# Reading a nanobody interface: the HicA toxin

The starting design was a 122-residue nanobody set against the strands and loops of HicA, the toxin of a bacterial toxin-antitoxin pair. All structures and binding outcomes here were computed by prediction, and none was measured at the bench.

Target: MDKRSVEKGLQKKGFVKDGGDHHYFVYFSMEGKKTPVKTKTSHGSSKYKTLGAPLIAQMARQCKLTKQEFTDLIECPLSQKKYEEQLLDQEII

Starting nanobody: QVQLQESGGGLVQAGGSLRLSCAASGTIDSIGIGGWYRQAPGKERELVASIFPAGNTYYADSVKGRFTISRDNAKNTVYLQMNSLKPEDTAVYYCAVIDWKDLFNSPGYPYWGQGTQVTVSS

A model of the two together, with the target as the first chain:
């Protein structure tokens, strides 16, 4: 998956980019509350423009999603509202 | 200290419009997350709308398509444009702000406005 598209997709769904070397994204609830859910798109190098399958799988797990649900989150079918409902149902937030 | 001042509330007929403003002053860097909440008599406070740093927004289902949240970071101000108002929108409206510099260190909204009354008559 394209790195910029994944980062943009996360930010459209309530993730806020934390500055610094790691490109961390932290989920904030629809009410603006910082949650323990976070993921990152790189490990210190910005020369890679695509995210490989192992990293996508790790990001999906960190977001408490299956790989397909993570793809749906990024590519729009999974809304922030439905994502937050899943997190609440799992008692993660 | 950050101080939030709401304005723009009042009495309006059903179908009318109001624009609420929430100006942040004091030691604020820039608005990271902004939100509008409302509380009707005998009800719990509810989220109406929020705006995130990338500009993405969320709206409660009851107001979606009628209300628009926006911000002006040069003025450190959050707005709520309310169109097609209904008597059910009658409430005290509160703004809340998290400063960008505090976003990852704050457990929630540290700054709230005092509230502005919106009354929609039939």
């Amino acid at each position: 998956m394209d790195k910029r598209s994944v980062e943009k997709g996360l930010q459209k769904k309530g993730f806020v980019k934390d500055g610094g070397d790691h490109h961390y994204f932290v989920y904030f609830s629809m009410e603006g509350k910082k949650t323990p859910v976070k993921t990152k798109t790189s490990h210190g190098s910005s020369k890679y423009k695509t995210l490989g399958a192992p990293l996508i799988a790790q990001m999906a797990r960190q977001c408490k999603l299956t790989k397909q649900e993570f793809t749906d989150l990024i590519e729009c079918p999974l809304s922030q509202k439905k994502y937050e409902e899943q997190l609440l149902d799992q008692e993660i937030i | 200290q950050v101080q939030l001042q709401e304005s723009g509330g009042g009495l309006v007929q059903a179908g009318g419009s109001l624009r609420l403003s929430c100006a942040a002053s004091g030691t604020i860097d820039s608005i990271g997350i902004g939100g509008w909440y409302r509380q009707a008599p005998g009800k719990e406070r509810e989220l109406v709308a929020s705006i995130f740093p990338a500009g993405n927004t969320y709206y409660a289902d009851s107001v979606k398509g009628r209300f628009t949240i926006s911000r002006d970071n040069a003025k450190n101000t959050v707005y709520l444009q309310m169109n097609s108002l209904k008597p059910e929108d009658t409430a005290v409206y509160y703004c809340a702000v998290i400063d960008w510099k505090d976003l990852f260190n704050s457990p929630g909204y540290p700054y709230w406005g005092q509230g502005t009354q919106v009354t929609v008559s039939s």

With each chain numbered sequentially, the binder's Ile33 (CDR1), Phe52 (CDR2), and Leu103 and Phe104 (CDR3) surrounded the target's Phe28. Binder Pro53 and Trp100 lay against target Val16. Framework residues Tyr37 and Leu47, with CDR2's Ser50 and Tyr58, met the target's Met30–Glu31 loop, while binder Asp61 formed a salt bridge with target Lys81.

Each candidate was made from the template, the best design so far. Edits always name binder residues.

## 1. Ile33→Val, Ser50→Lys, Phe52→Tyr, Phe104→Tyr

This candidate was predicted to bind much worse. Ile33 and both phenylalanines had packed against target Phe28, and Ser50 had hydrogen-bonded to the backbone of target Met30. No reliable pose emerged, so the new contacts were unknown and no single edit could be blamed.

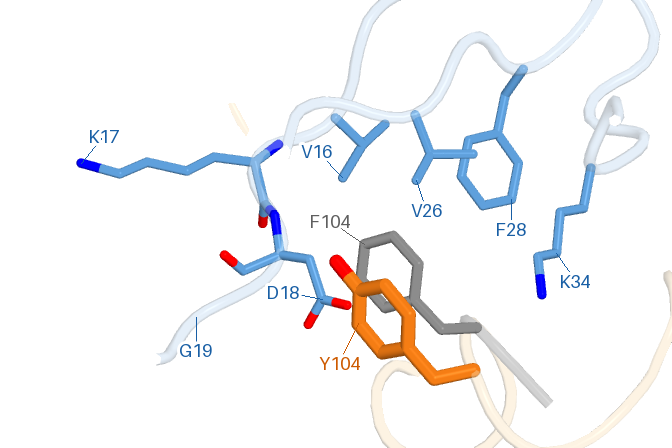
Phe104→Tyr overlaid on the template's pose near target Val16, Asp18 and Phe28, with the old side chain gray, the new one orange and target residues blue. Each close-up shows one of several predicted models, with close polar atoms joined by dashes; the text counts only contacts that most of the models share.

## 2. Tyr58→Phe, Ile98→Phe, Leu103→Arg, Phe104→Ser

Computed binding fell sharply, and the model could not place the binder with confidence. Tyr58 had rested on target Met30, and Ile98 had grazed Gly32. Replacing Leu103 and Phe104 with polar residues plausibly stripped hydrophobic cover from target Phe28.

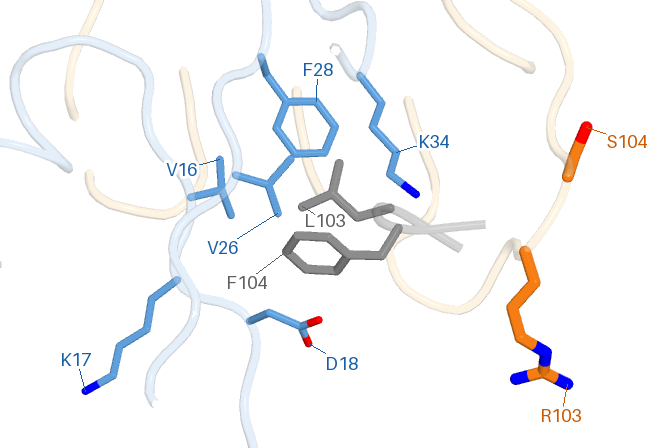
Phe104→Ser and Leu103→Arg overlaid on the template's pose beside target Val16, Val26 and Phe28.

## 3. Phe52→Tyr, Asn56→Lys

These CDR2 edits were predicted to bind far worse, with no dependable pose. Phe52 had lain against target Gly14 and Phe28, where an added hydroxyl might not fit. Asn56 had hydrogen-bonded to the backbone of target Gln11 and packed against Lys12, a potentially repulsive neighbor for another lysine.

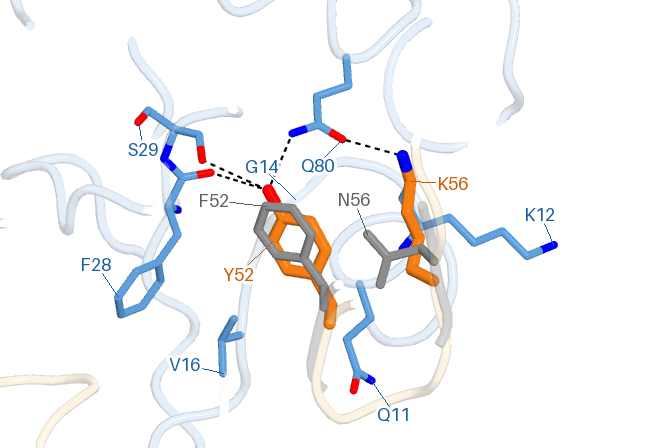
Phe52→Tyr and Asn56→Lys near target Gln11, Lys12, Gly14 and Phe28.

## 4. Ser50→Arg, Phe104→Arg

Computed binding dropped steeply, leaving the pose uncertain. Ser50 had been a compact partner for the target's Met30 backbone, and Phe104 had covered target Val16, Val26 and Phe28. A long, charged arginine probably suited neither site.

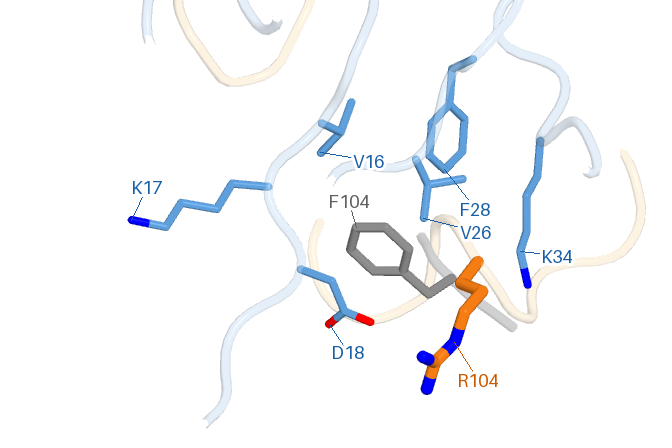
Phe104→Arg overlaid on the template's pose near target Val16, Val26 and Phe28.

## 5. Phe52→Ile, Asn56→Gly

The pair was predicted to bind much worse and found no convincing placement. Isoleucine kept position 52 hydrophobic but lacked the flat ring that had met target Gly14 and Phe28. Glycine removed the side chain beside target Gln11 and Lys12. Their effects could not be separated.

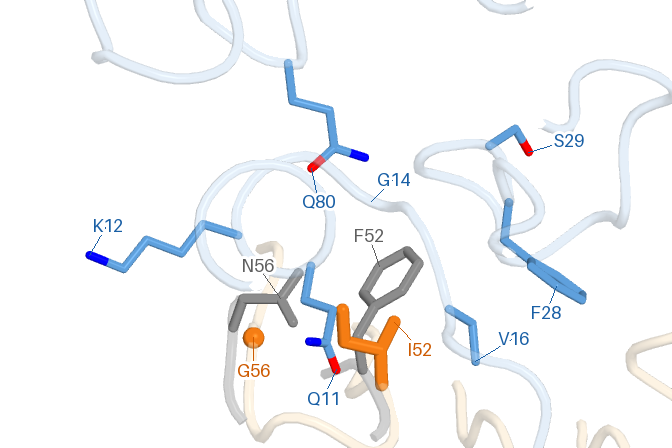
Phe52→Ile and Asn56→Gly beside target Gln11, Gly14 and Phe28.

## 6. Ser50→Lys, Phe104→Leu

Computed binding again went far down, without a trustworthy pose. Lysine may have crowded the site where Ser50 had bonded to target Met30. Leucine, though nonpolar, offered less surface than Phe104 had spread over the target's strands.

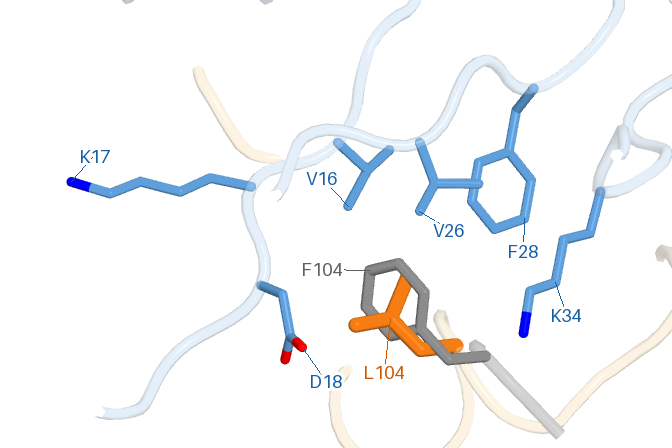
Phe104→Leu near target Val16, Asp18, Val26 and Phe28.

## 7. Asn56→Gln, Leu103→Phe

This candidate was predicted to bind far worse, and its position was unresolved. Glutamine lengthened the amide side chain beside target Gln11, while phenylalanine enlarged the residue packed against target Phe28. Both preserved chemical class, so shape may have mattered.

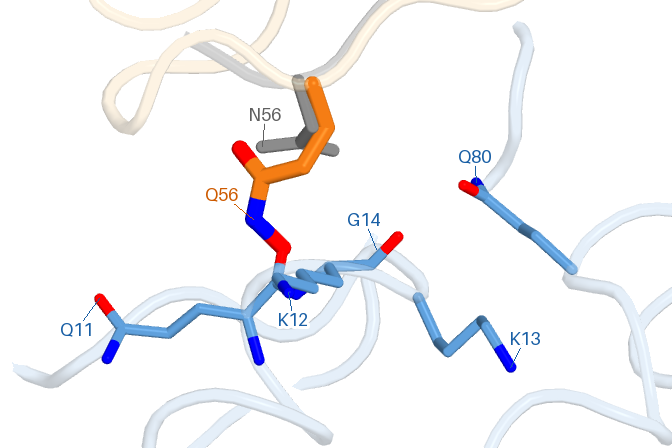
Asn56→Gln beside target Gln11 and Lys12.

## 8. Ile33→Gln, Ser50→Ile, Phe104→Glu

Computed binding went down heavily, with no credible pose. Two hydrophobic partners of target Phe28 became polar, and position 50 lost its hydrogen-bonding hydroxyl. Glutamate at 104 might also have been repelled by target Asp18, which the ring had touched.

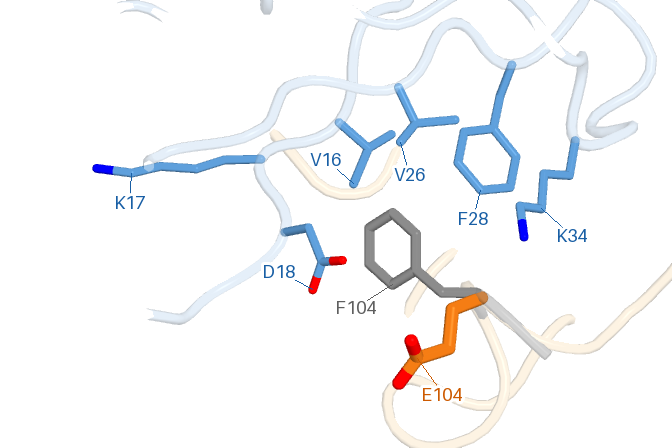
Phe104→Glu overlaid on the template's pose near target Asp18, Val26 and Phe28.

## 9. Ala54→Gly, Leu103→Arg

Much worse binding was predicted, and the binder did not settle into a clear pose. Ala54 had only brushed target Gln11, whereas Leu103 had packed against Phe28. The charge at 103 was the likelier culprit, although glycine could also have loosened CDR2.

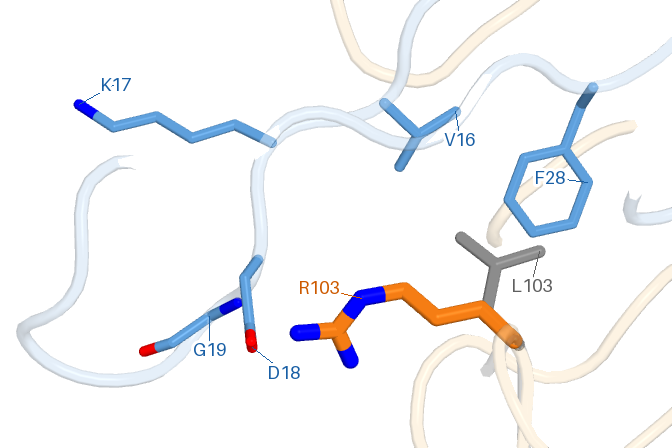
Leu103→Arg near target Val16 and Phe28.

## 10. Phe104→Tyr, Ser106→Asp, Tyr109→Gln

This candidate was predicted to bind worse. Tyr104 hydrogen-bonded to the backbone of target Lys17 and still touched Asp18, but lost the packing on Val16, Val26 and Phe28 and the backbone bond to Lys34. Gln109 gave up the tyrosine's contacts with target Glu31 and Gly32, while Asp106, like the serine, only skimmed Lys34.

Binder Phe52 gained contact with target Val16, but that and the new hydrogen bond apparently did not repay the lost packing.

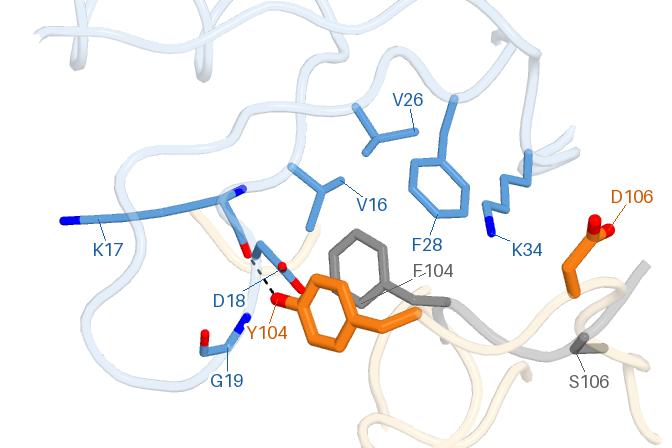
Phe104→Tyr and Ser106→Asp near target Lys17, Asp18, Phe28 and Lys34.

## 11. Phe52→Leu, Ala54→Asn, Ile98→Tyr, Ser106→Leu

Computed binding declined greatly, and no pose was well supported. Positions 54, 98 and 106 had made only glancing contacts, with target Gln11, Gly32 and Lys34 respectively. Losing Phe52's ring against target Phe28 was a reasonable suspect, though the three larger side chains might have clashed.

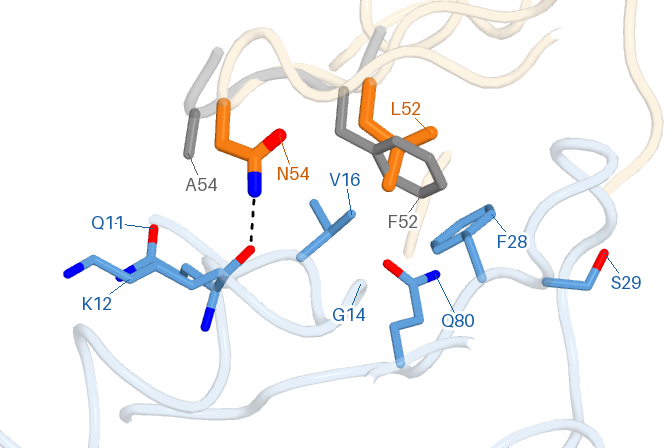
Phe52→Leu and Ala54→Asn near target Gln11, Gly14 and Phe28.

## 12. Ile98→Lys, Trp100→Arg

The candidate was predicted to bind better and became the template. Lys98 grazed target Gly32 just as isoleucine had. Arg100 traded the tryptophan's packing on target Val16 for light contact with Val16 and Lys17.

Elsewhere, binder Phe52 gained packing on target Met30, and binder Phe104 on target Lys17. The benefit may therefore have been indirect, with polar residues at the edge letting the aromatic rings seat more fully.

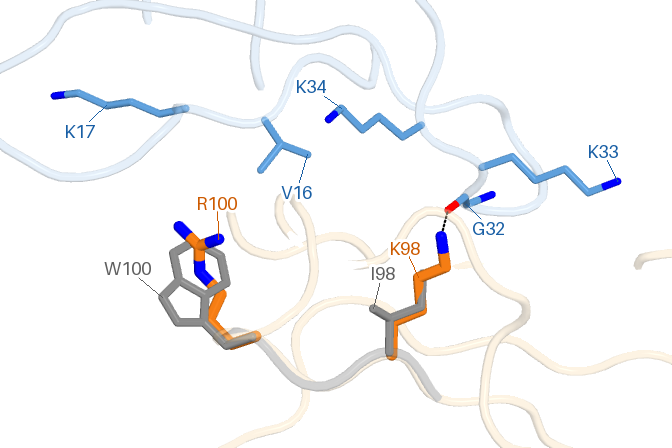
Trp100→Arg and Ile98→Lys near target Val16, Lys17 and Gly32.

## 13. Asn56→Gly, Pro107→Arg, Gly108→Ile

Computed binding went up, and all three edits were carried forward. Gly56 lost the hydrogen bond to target Gln11 and stayed only loosely in touch with it and Lys12. Positions 107 and 108 made no lasting target contact before or after. Binder Tyr37 also lost its bond to the target's Glu31 backbone, and Phe104 its packing on target Lys17.

These contacts did not explain the gain. Still, Asn56 was evidently dispensable here, which pointed suspicion in candidate 5 toward Phe52→Ile.

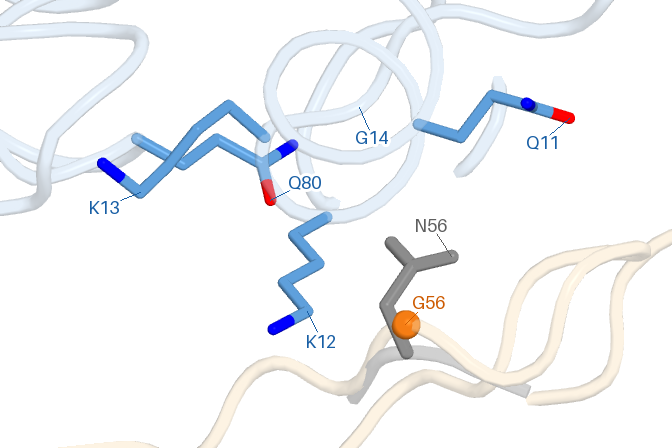
Asn56→Gly beside target Gln11 and Lys12.

## 14. Phe52→Tyr, Tyr109→Pro, Pro110→Thr

These edits were predicted to bind much worse, yielding no reliable pose. Neither Tyr109 nor Pro110 held a steady target contact in this template, although moving a proline could have reshaped CDR3. Tyrosine at 52 once more altered the ring beside target Gly14 and Phe28.

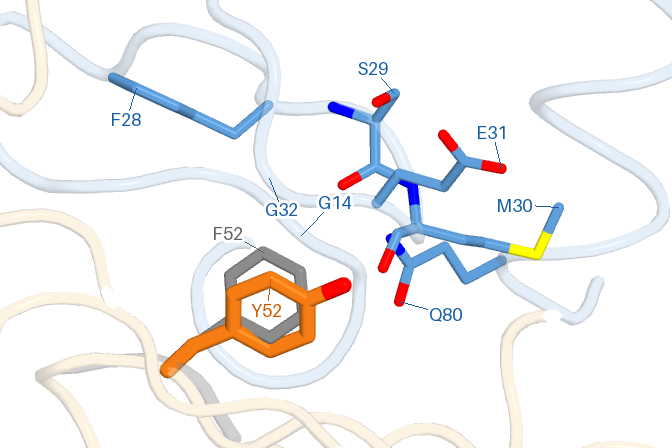
Phe52→Tyr overlaid on the template's pose near target Gly14, Phe28 and Met30.

## 15. Phe52→Ile, Tyr58→Leu

Computed binding fell a long way, and the placement was doubtful. Phe52 had packed against target Gly14 and Phe28, and Tyr58 against Met30. Branched aliphatic side chains probably could not reproduce those broad, flat surfaces.

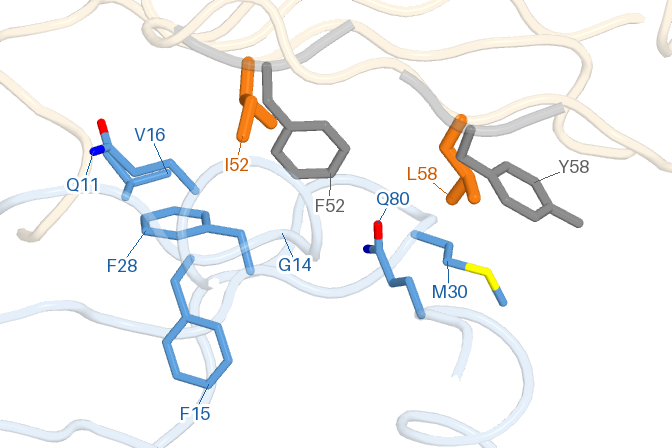
Phe52→Ile and Tyr58→Leu near target Gly14, Phe28 and Met30.

## 16. Asn105→Lys, Ser106→Glu, Ile108→Leu, Pro110→Thr

Better binding was predicted, making this candidate the template. Lys105 came into light contact with target Lys34 as Glu106 drew away from it. Leu108 began to brush target Phe28 and Gly32, while position 110 still had no steady contact.

Binder Lys98 now hydrogen-bonded to the target's Glu31 backbone and packed on Gly32, and Phe104 regained target Lys17. Together the edits may have settled CDR3 more closely against the target.

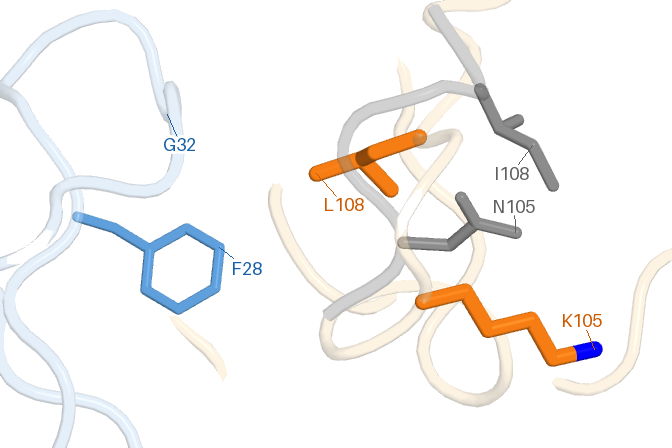
Ile108→Leu and Asn105→Lys, shown with target Phe28 and Gly32.

## 17. Tyr58→Phe, Leu103→Ala, Lys105→Thr

Computed binding went down sharply, with no dependable pose. Position 58 lost its hydroxyl near target Met30, and position 105 lost the lysine that had grazed target Lys34. Alanine at 103 was probably too short to replace leucine against target Phe28.

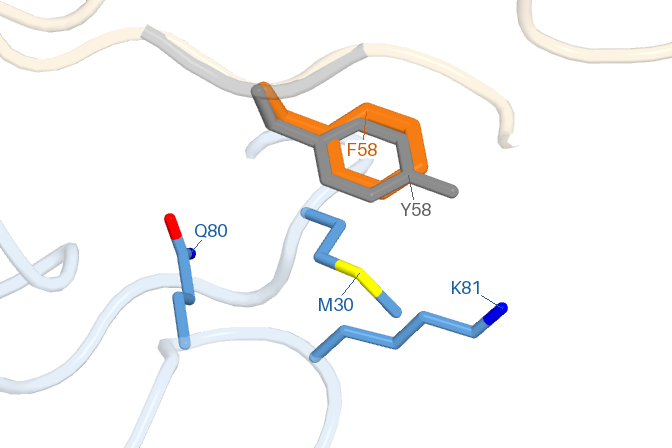
Tyr58→Phe overlaid on the template's pose near target Met30, Gln80 and Lys81.

## 18. Ile33→Met, Pro53→Phe, Leu103→Asp

This candidate was predicted to bind far worse and could not be placed convincingly. Ile33 and Leu103 had packed on target Phe28, and Pro53 on Val16. Burying aspartate's charge would be costly, and the other edits changed the shapes of two hydrophobic contacts.

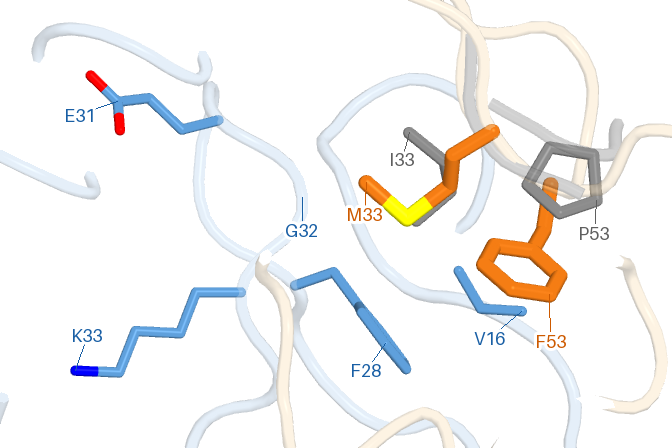
Ile33→Met and Pro53→Phe overlaid on the template's pose near target Val16, Phe28 and Gly32.

## 19. Phe104→Leu, Leu108→Phe

Computed binding dropped greatly. Leu104 kept target Asp18, Val26, Phe28 and the backbone bond to Lys34, but no longer reached Val16 or Lys17. Phe108 packed on target Phe28 and Lys34, where leucine had only brushed Phe28 and Gly32.

Binder Tyr37 and Arg100 gained hydrogen bonds to the backbones of target Glu31 and Lys17, and binder Leu103 reached target Val16, but Lys98 lost its bond to target Glu31. The gains apparently did not make up for these losses, though the contacts hardly explained so large a fall.

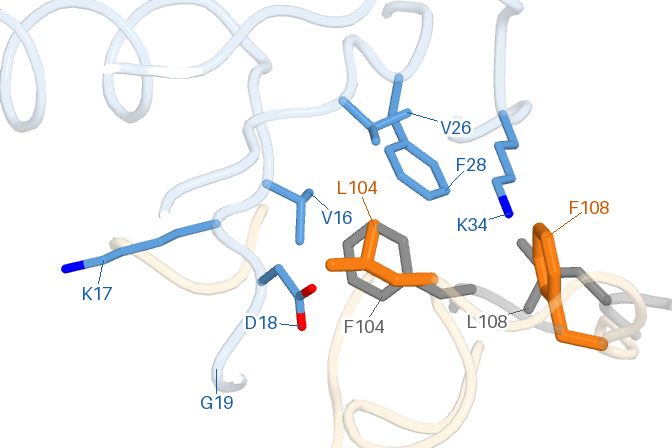
Phe104→Leu and Leu108→Phe near target Val16, Val26, Phe28 and Lys34.

## The final design and what HicA asks of a binder

Candidate 16 was the best overall, predicted to bind far better than the start, with moderate confidence in its interface. Relative to the start it carried Asn56→Gly, Ile98→Lys, Trp100→Arg, Asn105→Lys, Ser106→Glu, Pro107→Arg, Gly108→Leu and Pro110→Thr.

Final nanobody: QVQLQESGGGLVQAGGSLRLSCAASGTIDSIGIGGWYRQAPGKERELVASIFPAGGTYYADSVKGRFTISRDNAKNTVYLQMNSLKPEDTAVYYCAVKDRKDLFKERLYTYWGQGTQVTVSS

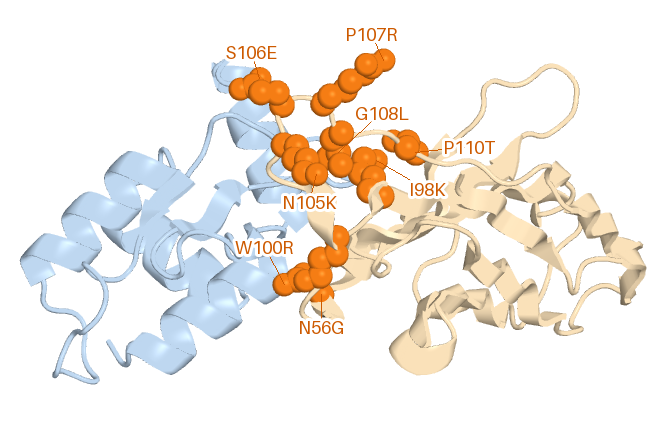
The final complex, with the target pale blue, the binder pale orange and side chains that differ from the start as orange spheres.

No edit was tested alone, so these lessons were inferences from patterns. The predictions favored hydrophobic cover for target Phe28 and Val16: phenylalanines at binder positions 52 and 104, leucine at 103, isoleucine at 33 and proline at 53. Around the target's Met30–Glu31 loop they favored a small hydrogen-bonding serine at 50, tyrosine at 58 and lysine at 98. Binder Tyr37, Leu47 and the Asp61 salt bridge stayed in the interface but were never varied.

The room for predicted improvement lay at the margins, at position 56 and in CDR3 on either side of Leu103 and Phe104, where several charged residues were accepted. The predictions argued against placing charge on the target's hydrophobic patch, enlarging position 50, or replacing Phe52, Leu103 or Phe104, even with close chemical relatives.